# Nanobody mutations against a Panacea domain-containing protein

The target was a Panacea domain-containing protein from Faecalibacterium, possibly a single domain of it: MDSASGRLSAALLLLYYIQGNYAAIYDKPLFDAPCEAWVHGPVYRNVYNLFRDFKYNPIDDARFMPLKESALPLTPEAKEVVDRVLDTFGMYSGKVLESITHKEAPWLDARKGFLPDETSHAEISLDAMKEYFKKVDEKYNIRTEDGLRKYIKNMI

The starting binder was a nanobody (VHH): QVQLVESGGGSVQAGGSLRLSCAASGNTHSIAILGWFRQAPGKEREGVAALDRQTDITYYADSVKGRFTVSLDNAKNTVYLQMNSLKPEDTALYYCAAAKNPFILDLFNPEEYDYWGQGTQVTVSA

Structure prediction before any mutation:
């Protein structure tokens, strides 16, 4: 059973996989935000900060209005990617997902020059994510649930 | 493998100020969260302030907001707690703590922290 911190980690990593898959399939980002190569895997800092701001600076409706609006219905294309990633990766813990990202080029390349446990703000570029997940798509067919499931099972 | 040593405690009259220091040594590059806790006699240890090294954002317990400021000197591996407008209820043993996990949700839960100092006493007289 995962801890609360494990659930936050899992959510952030699922978001990374959603963006990577979407960008590989549609050649553009689902959302425009920088991704950083933290010790514990790829992290969207703005999402991480939002969880902290909600916890420690409650009741600021103006700060949460853009988040509520970004939660409006996704396009059919985006929804399909989100659902596929959640259905294939969503049962895994943050620790398992973290371990998988440590084997993937986007995180590994961004970590070059850092100690394994060294805090980093190094960016994982969208191009790095697109390049990697296009190769995954060529080998596993990430446009299908079966293909994406085969990928993650091979990475465990 | 991280060691934390607090200093700067002492006695002060209400309304006064103190600056606590926490010198970190060892594998300090692995620290993601730095926290200040305190424990008054007969009470449980409580979180006071935290600094997230990944984002440089600071957090404060409601009882100290506006009076206490946490800061970090990366070159010296030293975190500071500036305590202004001190009150008798601030009297406590103050601890520095460090966590490697940046995803802890409750920054003021002592169980989430991996390394602890020995504490420095702050006494505020009326």
């Amino acid at each position: 059973m995962d801890s609360a911190s494990g659930r936050l980690s899992a959510a952030l990593l699922l978001l990374y996989y959603i963006q990577g898959n979407y960008a590989a399939i549609y050649d553009k980002p689902l959302f425009d935000a920088p991704c950083e190569a933290w010790v514990h895997g790829p992290v969207y800092r703005n999402v991480y900060n939002l969880f902290r701001d909600f916890k420690y600076n409650p009741i600021d409706d103006a700060r949460f209005m853009p988040l509520k609006e970004s939660a409006l219905p996704l396009t059919p294309e985006a929804k399909e990617v989100v659902d596929r990633v959640l259905d294939t990766f969503g049962m895994y813990s943050g620790k398992v997902l973290e371990s998988i990202t440590h084997k993937e080029a986007p995180w590994l390349d961004a970590r070059k020059g850092f100690l394994p446990d060294e805090t980093s703000h190094a960016e994982i570029s969208l191009d790095a994510m697109k390049e990697y997940f296009k190769k995954v798509d060529e080998k596993y067919n990430i446009r299908t649930e079966d293909g994406l499931r085969k990928y993650i099972k091979n990475m465990i | 493998q991280v060691q934390l040593v607090e200093s700067g405690g002492g006695s002060v009259q209400a309304g006064g100020s103190l600056r606590l220091s926490c010198a970190a040594s060892g594998n300090t590059h692995s620290i993601a969260i730095l926290g200040w806790f305190r424990q008054a006699p007969g009470k449980e240890r409580e979180g006071v302030a935290a600094l997230d090294r990944q984002t440089d954002i600071t957090y404060y317990a409601d009882s100290v907001k506006g009076r206490f400021t946490v800061s970090l000197d990366n070159a010296k591996n030293t975190v500071y707690l500036q305590m202004n407008s001190l009150k008798p209820e601030d009297t406590a043993l103050y601890y520095c703590a460090a966590a490697k996990n940046p995803f802890i949700l409750d920054l003021f839960n002592p169980e989430e922290y991996d390394y602890w100092g020995q504490g420095t006493q702050v006494t505020v007289s009326a």

The site combined helical target residues, including Ser5, Leu8, Leu12, Tyr48, Arg52 and Tyr56, with loops bearing Trp38, His40 and the stretch from Leu115 to His121. All three of the nanobody's binding loops, CDR1, CDR2 and CDR3, reached it. Residues are numbered sequentially along each chain, not by an antibody scheme.

Every structure and binding effect described here was calculated, and none was measured. Each trial mutated the best design so far, initially the starting nanobody, and was compared with it.

## Trial 1: F103S

The binder's Phe103, in CDR3, sat in a pocket formed by the target's Ser5, Leu8, Ser9, Leu12, Trp38, His40, Val43 and Tyr48. Serine in its place was predicted to weaken binding greatly and was dropped. The variant could not be placed reliably on the target, probably because so small and polar a side chain left the largely hydrophobic pocket empty.

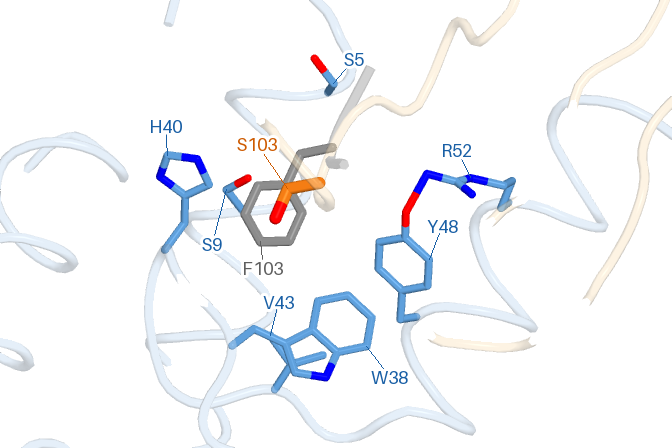
F103S near the target's Trp38, His40 and Tyr48, with the old side chain gray, the new one orange and target residues blue. In every panel, a dashed line is a polar contact in that particular model; only those that persist from model to model count as bonds in the text.

## Trial 2: P102G

Pro102 in CDR3 rested against the target's Trp38 and His40, while its backbone hydrogen-bonded to Tyr48 and Arg52. The change to glycine was predicted to destabilize the complex, so proline stayed. Of those contacts only the Tyr48 bond survived, and although new hydrogen bonds formed elsewhere, the binder's Phe103 lost its packing against the target's Ser5 and Leu8. Proline's rigid ring probably helped seat its neighbor.

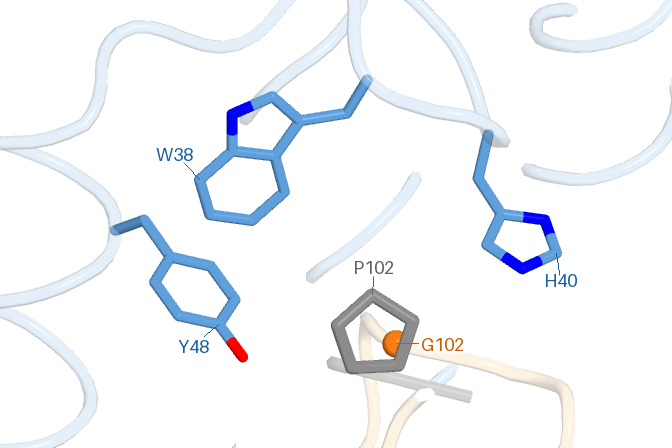
P102G beside the target's Trp38, His40 and Tyr48.

## Trial 3: S30R and F103W

Arginine replaced CDR1's Ser30, which touched the target's Asp117, and tryptophan replaced the binder's Phe103 in the pocket. Together they were predicted to weaken binding severely and were discarded. No dependable binding arrangement emerged. Tryptophan may have been too large for the pocket, but its effect could not be separated from the arginine's.

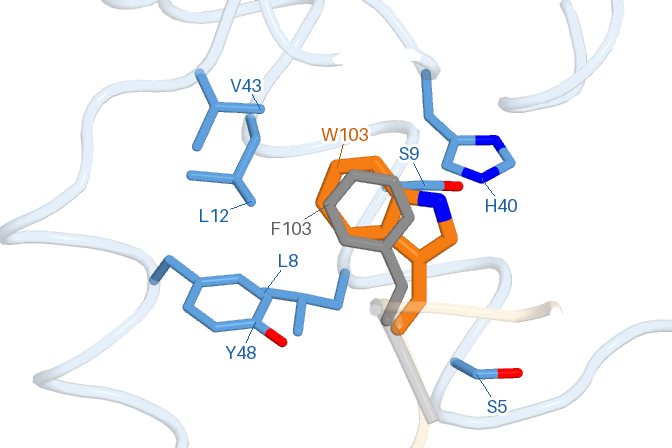
F103W among the target's Leu8, Leu12, Val43 and Tyr48.

## Trial 4: R53I

The binder's Arg53, in CDR2, only grazed the target's His121. Isoleucine left predicted binding essentially unchanged and was not adopted. Its contact was just as faint, suggesting that this side chain contributed little.

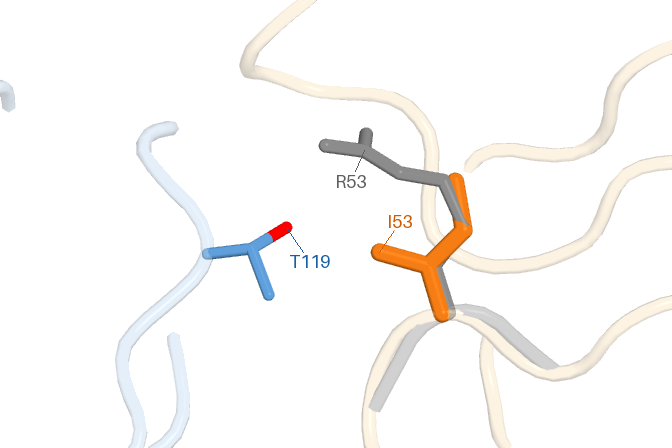
R53I near the target's Thr119.

## Trial 5: T55I

Thr55 in CDR2 lay against the target's Tyr48. Isoleucine here was predicted to leave the complex about as stable, and threonine was retained. The larger side chain also reached the target's Arg45, Asn49 and Arg52, perhaps to little benefit because these polar residues offered a poor hydrophobic surface.

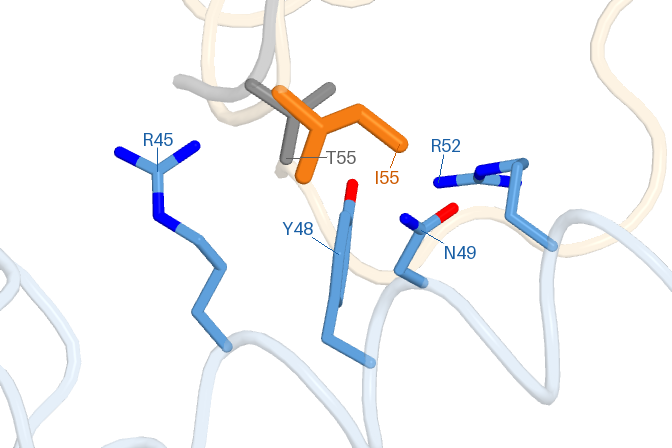
T55I with the target's Arg45, Tyr48, Asn49 and Arg52.

## Trial 6: D52L

The binder's Asp52, in CDR2, both packed against and hydrogen-bonded to the target's Tyr48. Leucine was predicted to weaken binding and was set aside. It touched the target's Tyr48 and Arg52, but its side chain could not form the hydrogen bond. A carboxylate probably suited a tyrosine hydroxyl and a nearby positive charge better than a hydrocarbon did.

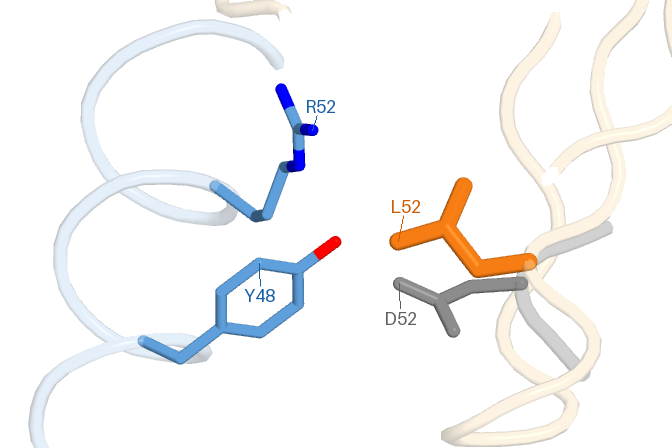
D52L next to the target's Tyr48 and Arg52.

## Trial 7: P102F and D106A

In CDR3, phenylalanine replaced Pro102, which packed against the target's Trp38 and His40, and alanine replaced Asp106, which brushed the target's Lys55 and Tyr56. The pair was predicted to destabilize the complex greatly, and neither mutation was kept. The variant's position on the target was uncertain. Losing the proline was a plausible cause, given the glycine result, though the alanine may have contributed.

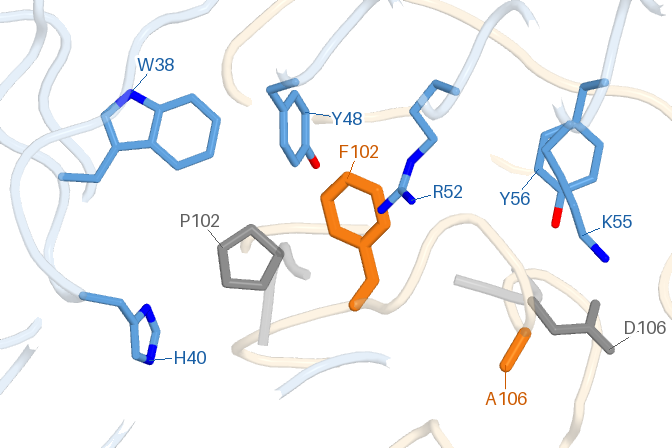
P102F and D106A, laid onto the earlier design's pose, with the target's Trp38, His40, Lys55 and Tyr56.

## Trial 8: F103Y

Tyrosine added a hydroxyl to the binder's Phe103, in the pocket lined by the target's Leu8, Leu12 and Trp38. Predicted binding stayed about level, and phenylalanine remained. Tyrosine preserved the pocket contacts except for Trp38, so a similarly shaped ring apparently served as well.

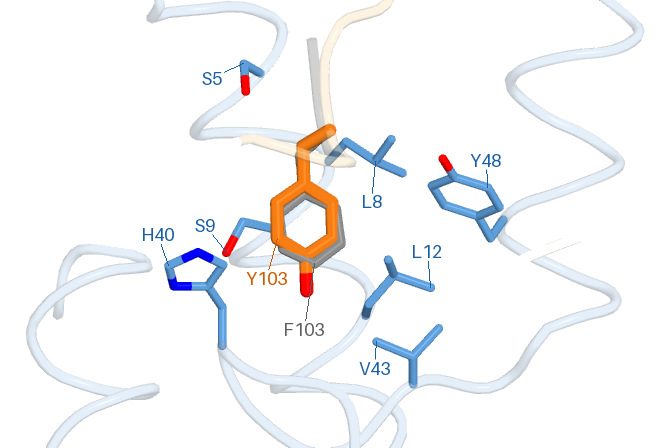
F103Y surrounded by the target's Leu8, Leu12, His40 and Tyr48.

## Trial 9: F103V

Valine, hydrophobic but short, replaced the binder's Phe103 ring in the same pocket. It was predicted to weaken binding sharply and was rejected. It reached only the target's Leu8, Ser9 and Tyr48, and the binder's His29 lost its hydrogen bond to the target's Asp117. Alongside serine and tyrosine, this suggested that the pocket needed the size and shape of a ring, beyond hydrophobicity alone.

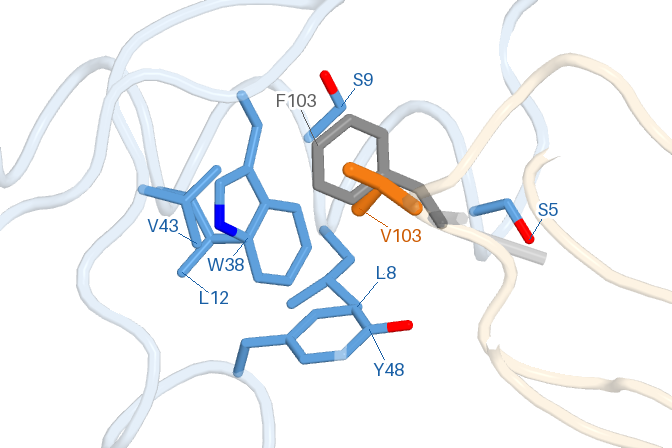
F103V with the target's Leu8, Ser9, Trp38 and Tyr48.

## Trial 10: I104Y and L105D

Two CDR3 residues changed: Ile104, whose backbone bonded to the target's Arg52, and Leu105, which packed against the target's Ala4 and Leu8 and made a backbone hydrogen bond to Tyr56. The mutations were predicted to destabilize the complex and went no further. Tyr104 kept its backbone bond and touched the target's Ser5, whereas Asp105 made only glancing contacts. A charge probably suited leucine's nonpolar patch poorly, but neither mutation was tried alone.

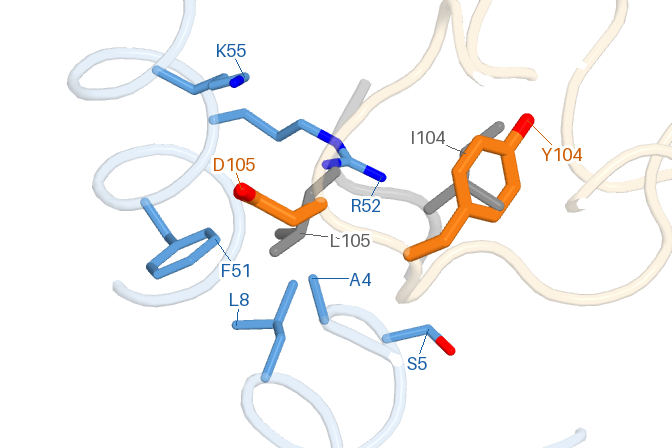
L105D and I104Y near the target's Ala4, Ser5, Leu8 and Arg52.

## Trial 11: I57M and Y59L

In CDR2, methionine replaced Ile57, which scarcely met the target's Asn49, and leucine replaced Tyr59, which lay against the target's Arg52 and Tyr56. Binding was predicted to weaken, so both were dropped. Leu59 kept only the Tyr56 contact, while Met57 took up packing against Arg52. An aromatic ring may have been the better partner for that arginine, although the paired change left the cause open.

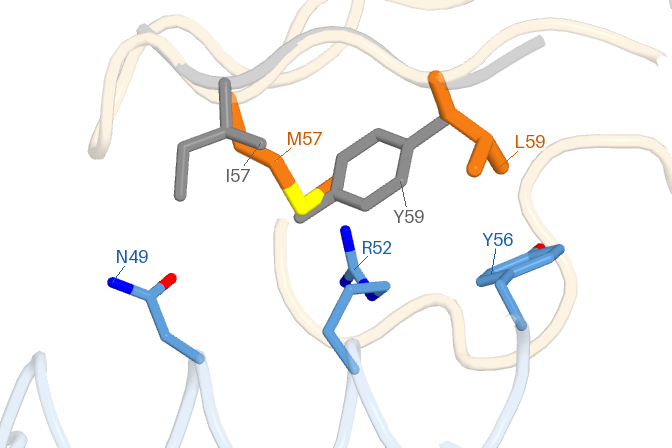
Y59L and I57M beside the target's Asn49, Arg52 and Tyr56.

## Trial 12: I57R

The binder's Ile57, at the fringe of the target's Asn49, became arginine. This was predicted to strengthen binding, and the variant became the best design so far. Arg57 packed against the target's Asn49 and formed a salt bridge with its Asp53. That charge pairing probably outweighed any repulsion from the target's nearby Arg63.

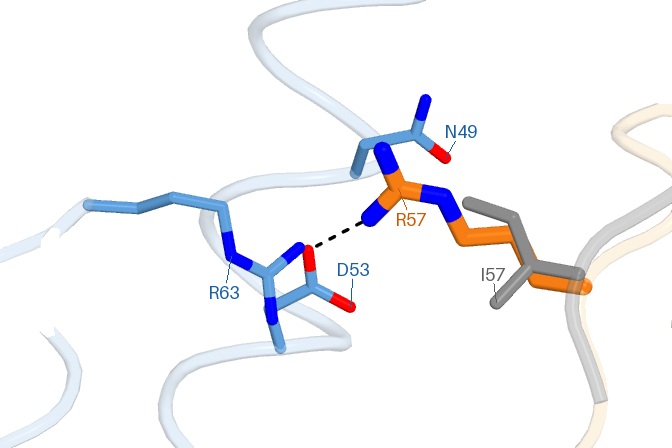
I57R with the target's Asn49, Asp53 and Arg63.

## Trial 13: H29Y and L105W

In the design carrying Arg57, tyrosine replaced CDR1's His29, which now touched only the target's Asp117. Tryptophan replaced CDR3's Leu105, which packed against the target's Ala4 and Leu8. The combination was predicted to stabilize the complex, and both mutations were carried forward.

Tyr29 spread across the target's Leu115, Asp117 and Glu118. Trp105 contacted the target's Ala4, Phe51 and Lys55 and added a backbone hydrogen bond to Ser5. The binder's Asp52 also gained a salt bridge with the target's Arg52, though some contacts elsewhere were lost. Broader aromatic packing could explain the gain, but neither mutation could be credited individually.

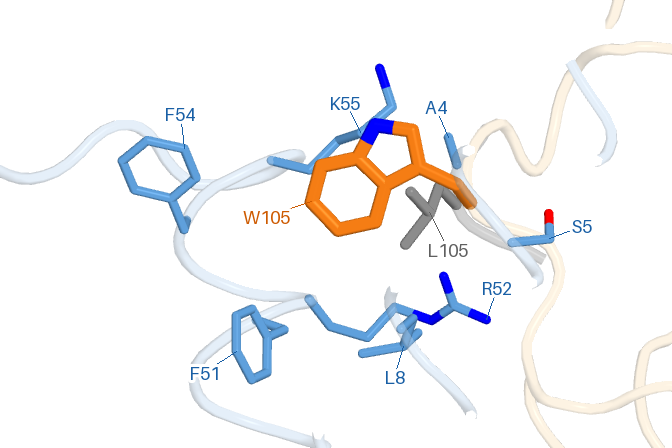
L105W near the target's Ala4, Ser5, Phe51 and Lys55.

## Trial 14: Q54M

Gln54 in CDR2 packed against the target's Trp38 and hydrogen-bonded to Thr119 and, through its backbone, to Arg45. Methionine was predicted to strengthen binding and joined the best design so far. It gave up the Thr119 hydrogen bond but packed against the target's Trp38, Thr119 and His121, adding a backbone bond to His121. The backbone of the binder's Tyr29 also gained bonds to the target's Thr119. A flexible, nonpolar side chain probably fitted between these residues better than an amide.

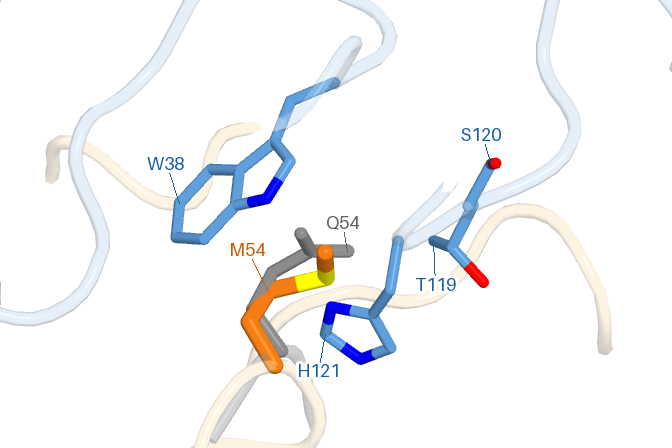
Q54M among the target's Trp38, Thr119 and His121.

## Trial 15: K100L

CDR3's Lys100 made only marginal contact with the target's His40. With leucine, the predicted stability of the complex hardly moved, and lysine stayed. Leucine was equally peripheral, which probably explained the indifference.

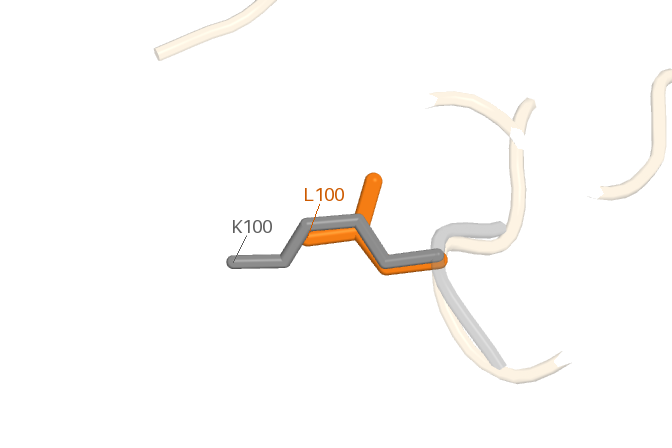
K100L, with no target residue close enough to be drawn.

## Trial 16: L107R

Leu107 in CDR3 packed against the target's Arg52 and Tyr56, with a backbone hydrogen bond to Tyr56. Arginine was predicted to destabilize the complex severely and was discarded. It bonded to the backbone of the target's Arg52 but lost leucine's contacts and brought like charges together. The salt bridge from the binder's Asp52 to that arginine also disappeared. Repulsion and lost packing probably both contributed.

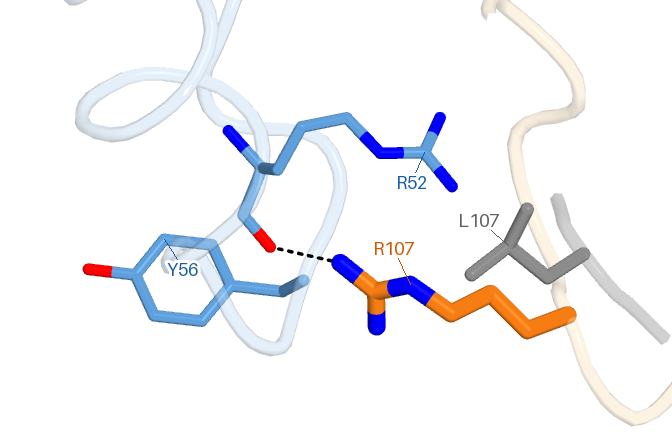
L107R beside the target's Arg52 and Tyr56.

## Trial 17: F103V and L107G

Valine replaced the binder's pocket-filling Phe103, and glycine replaced its Leu107, which lay against the target's Arg52 and Tyr56. A large weakening of binding was predicted, and neither mutation was kept. Val103 touched only the target's Ser9 and Tyr48, while Gly107 retained just the backbone bond to Tyr56. Valine alone had been very costly in the starting design, so the glycine's share remained unknown.

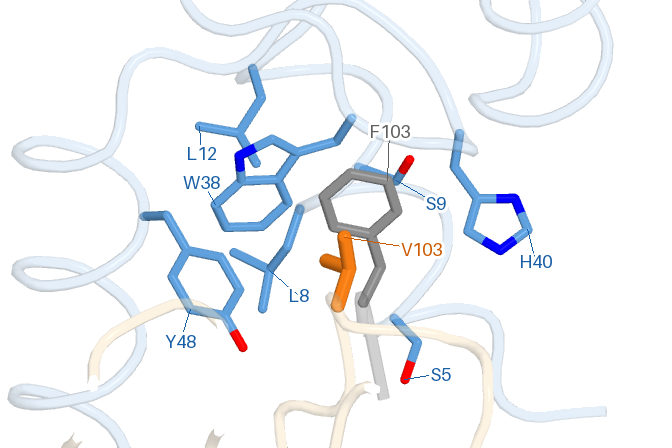
F103V with the target's Ser9, Leu12, Trp38 and Tyr48.

## Trial 18: Y29W

Tryptophan replaced CDR1's Tyr29, which covered the target's Leu115, Asp117 and Glu118 and bonded through its backbone to Thr119. Binding was predicted to be about the same, so tyrosine stayed. Tryptophan kept those contacts and added a hydrogen bond to Asp117; the contacts did not explain why this brought no gain.

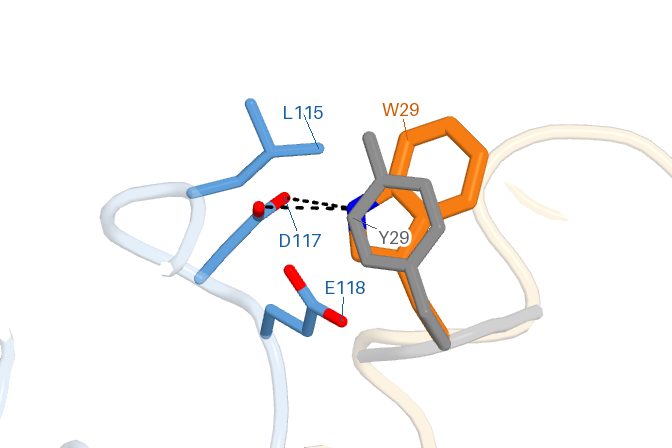
Y29W against the target's Leu115, Asp117 and Glu118.

## The resulting design

The best design overall carried H29Y, Q54M, I57R and L105W. It was predicted to bind far more strongly than the starting nanobody, and its interface was modelled with confidence.

Its sequence was: QVQLVESGGGSVQAGGSLRLSCAASGNTYSIAILGWFRQAPGKEREGVAALDRMTDRTYYADSVKGRFTVSLDNAKNTVYLQMNSLKPEDTALYYCAAAKNPFIWDLFNPEEYDYWGQGTQVTVSA

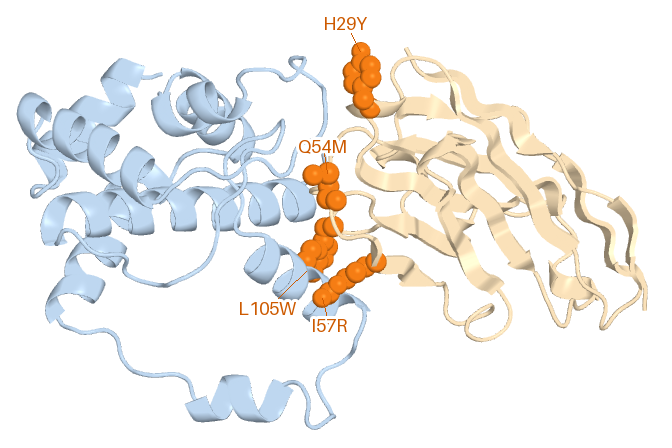
The whole final complex, with the target pale blue, the binder pale orange and the side chains that differ from the start as orange spheres.

## What the predictions favor

The predictions favored an interface anchored by CDR3. Binder position 103 needed phenylalanine or tyrosine to fill the pocket around the target's Leu8, Leu12 and Tyr48, with proline before it at 102. Leucine suited binder position 107, against the target's Arg52 and Tyr56.

In CDR2, they favored aspartate at 52 facing the target's Tyr48 and Arg52, methionine at 54 against its Trp38 and His121, and arginine at 57 paired with its Asp53. Tyrosine at binder positions 29 and 59 and tryptophan at 105 were supported less directly, through paired mutations, and tryptophan served about equally at 29. The substitutions tried at binder positions 53, 55 and 100 made little predicted difference.

The predictions argued against small side chains at binder position 103, glycine at 102, leucine at 52 and a positive charge at 107 beside the target's Arg52. Aspartate at 105 and tryptophan at 103 remained suspect, although neither was tried alone.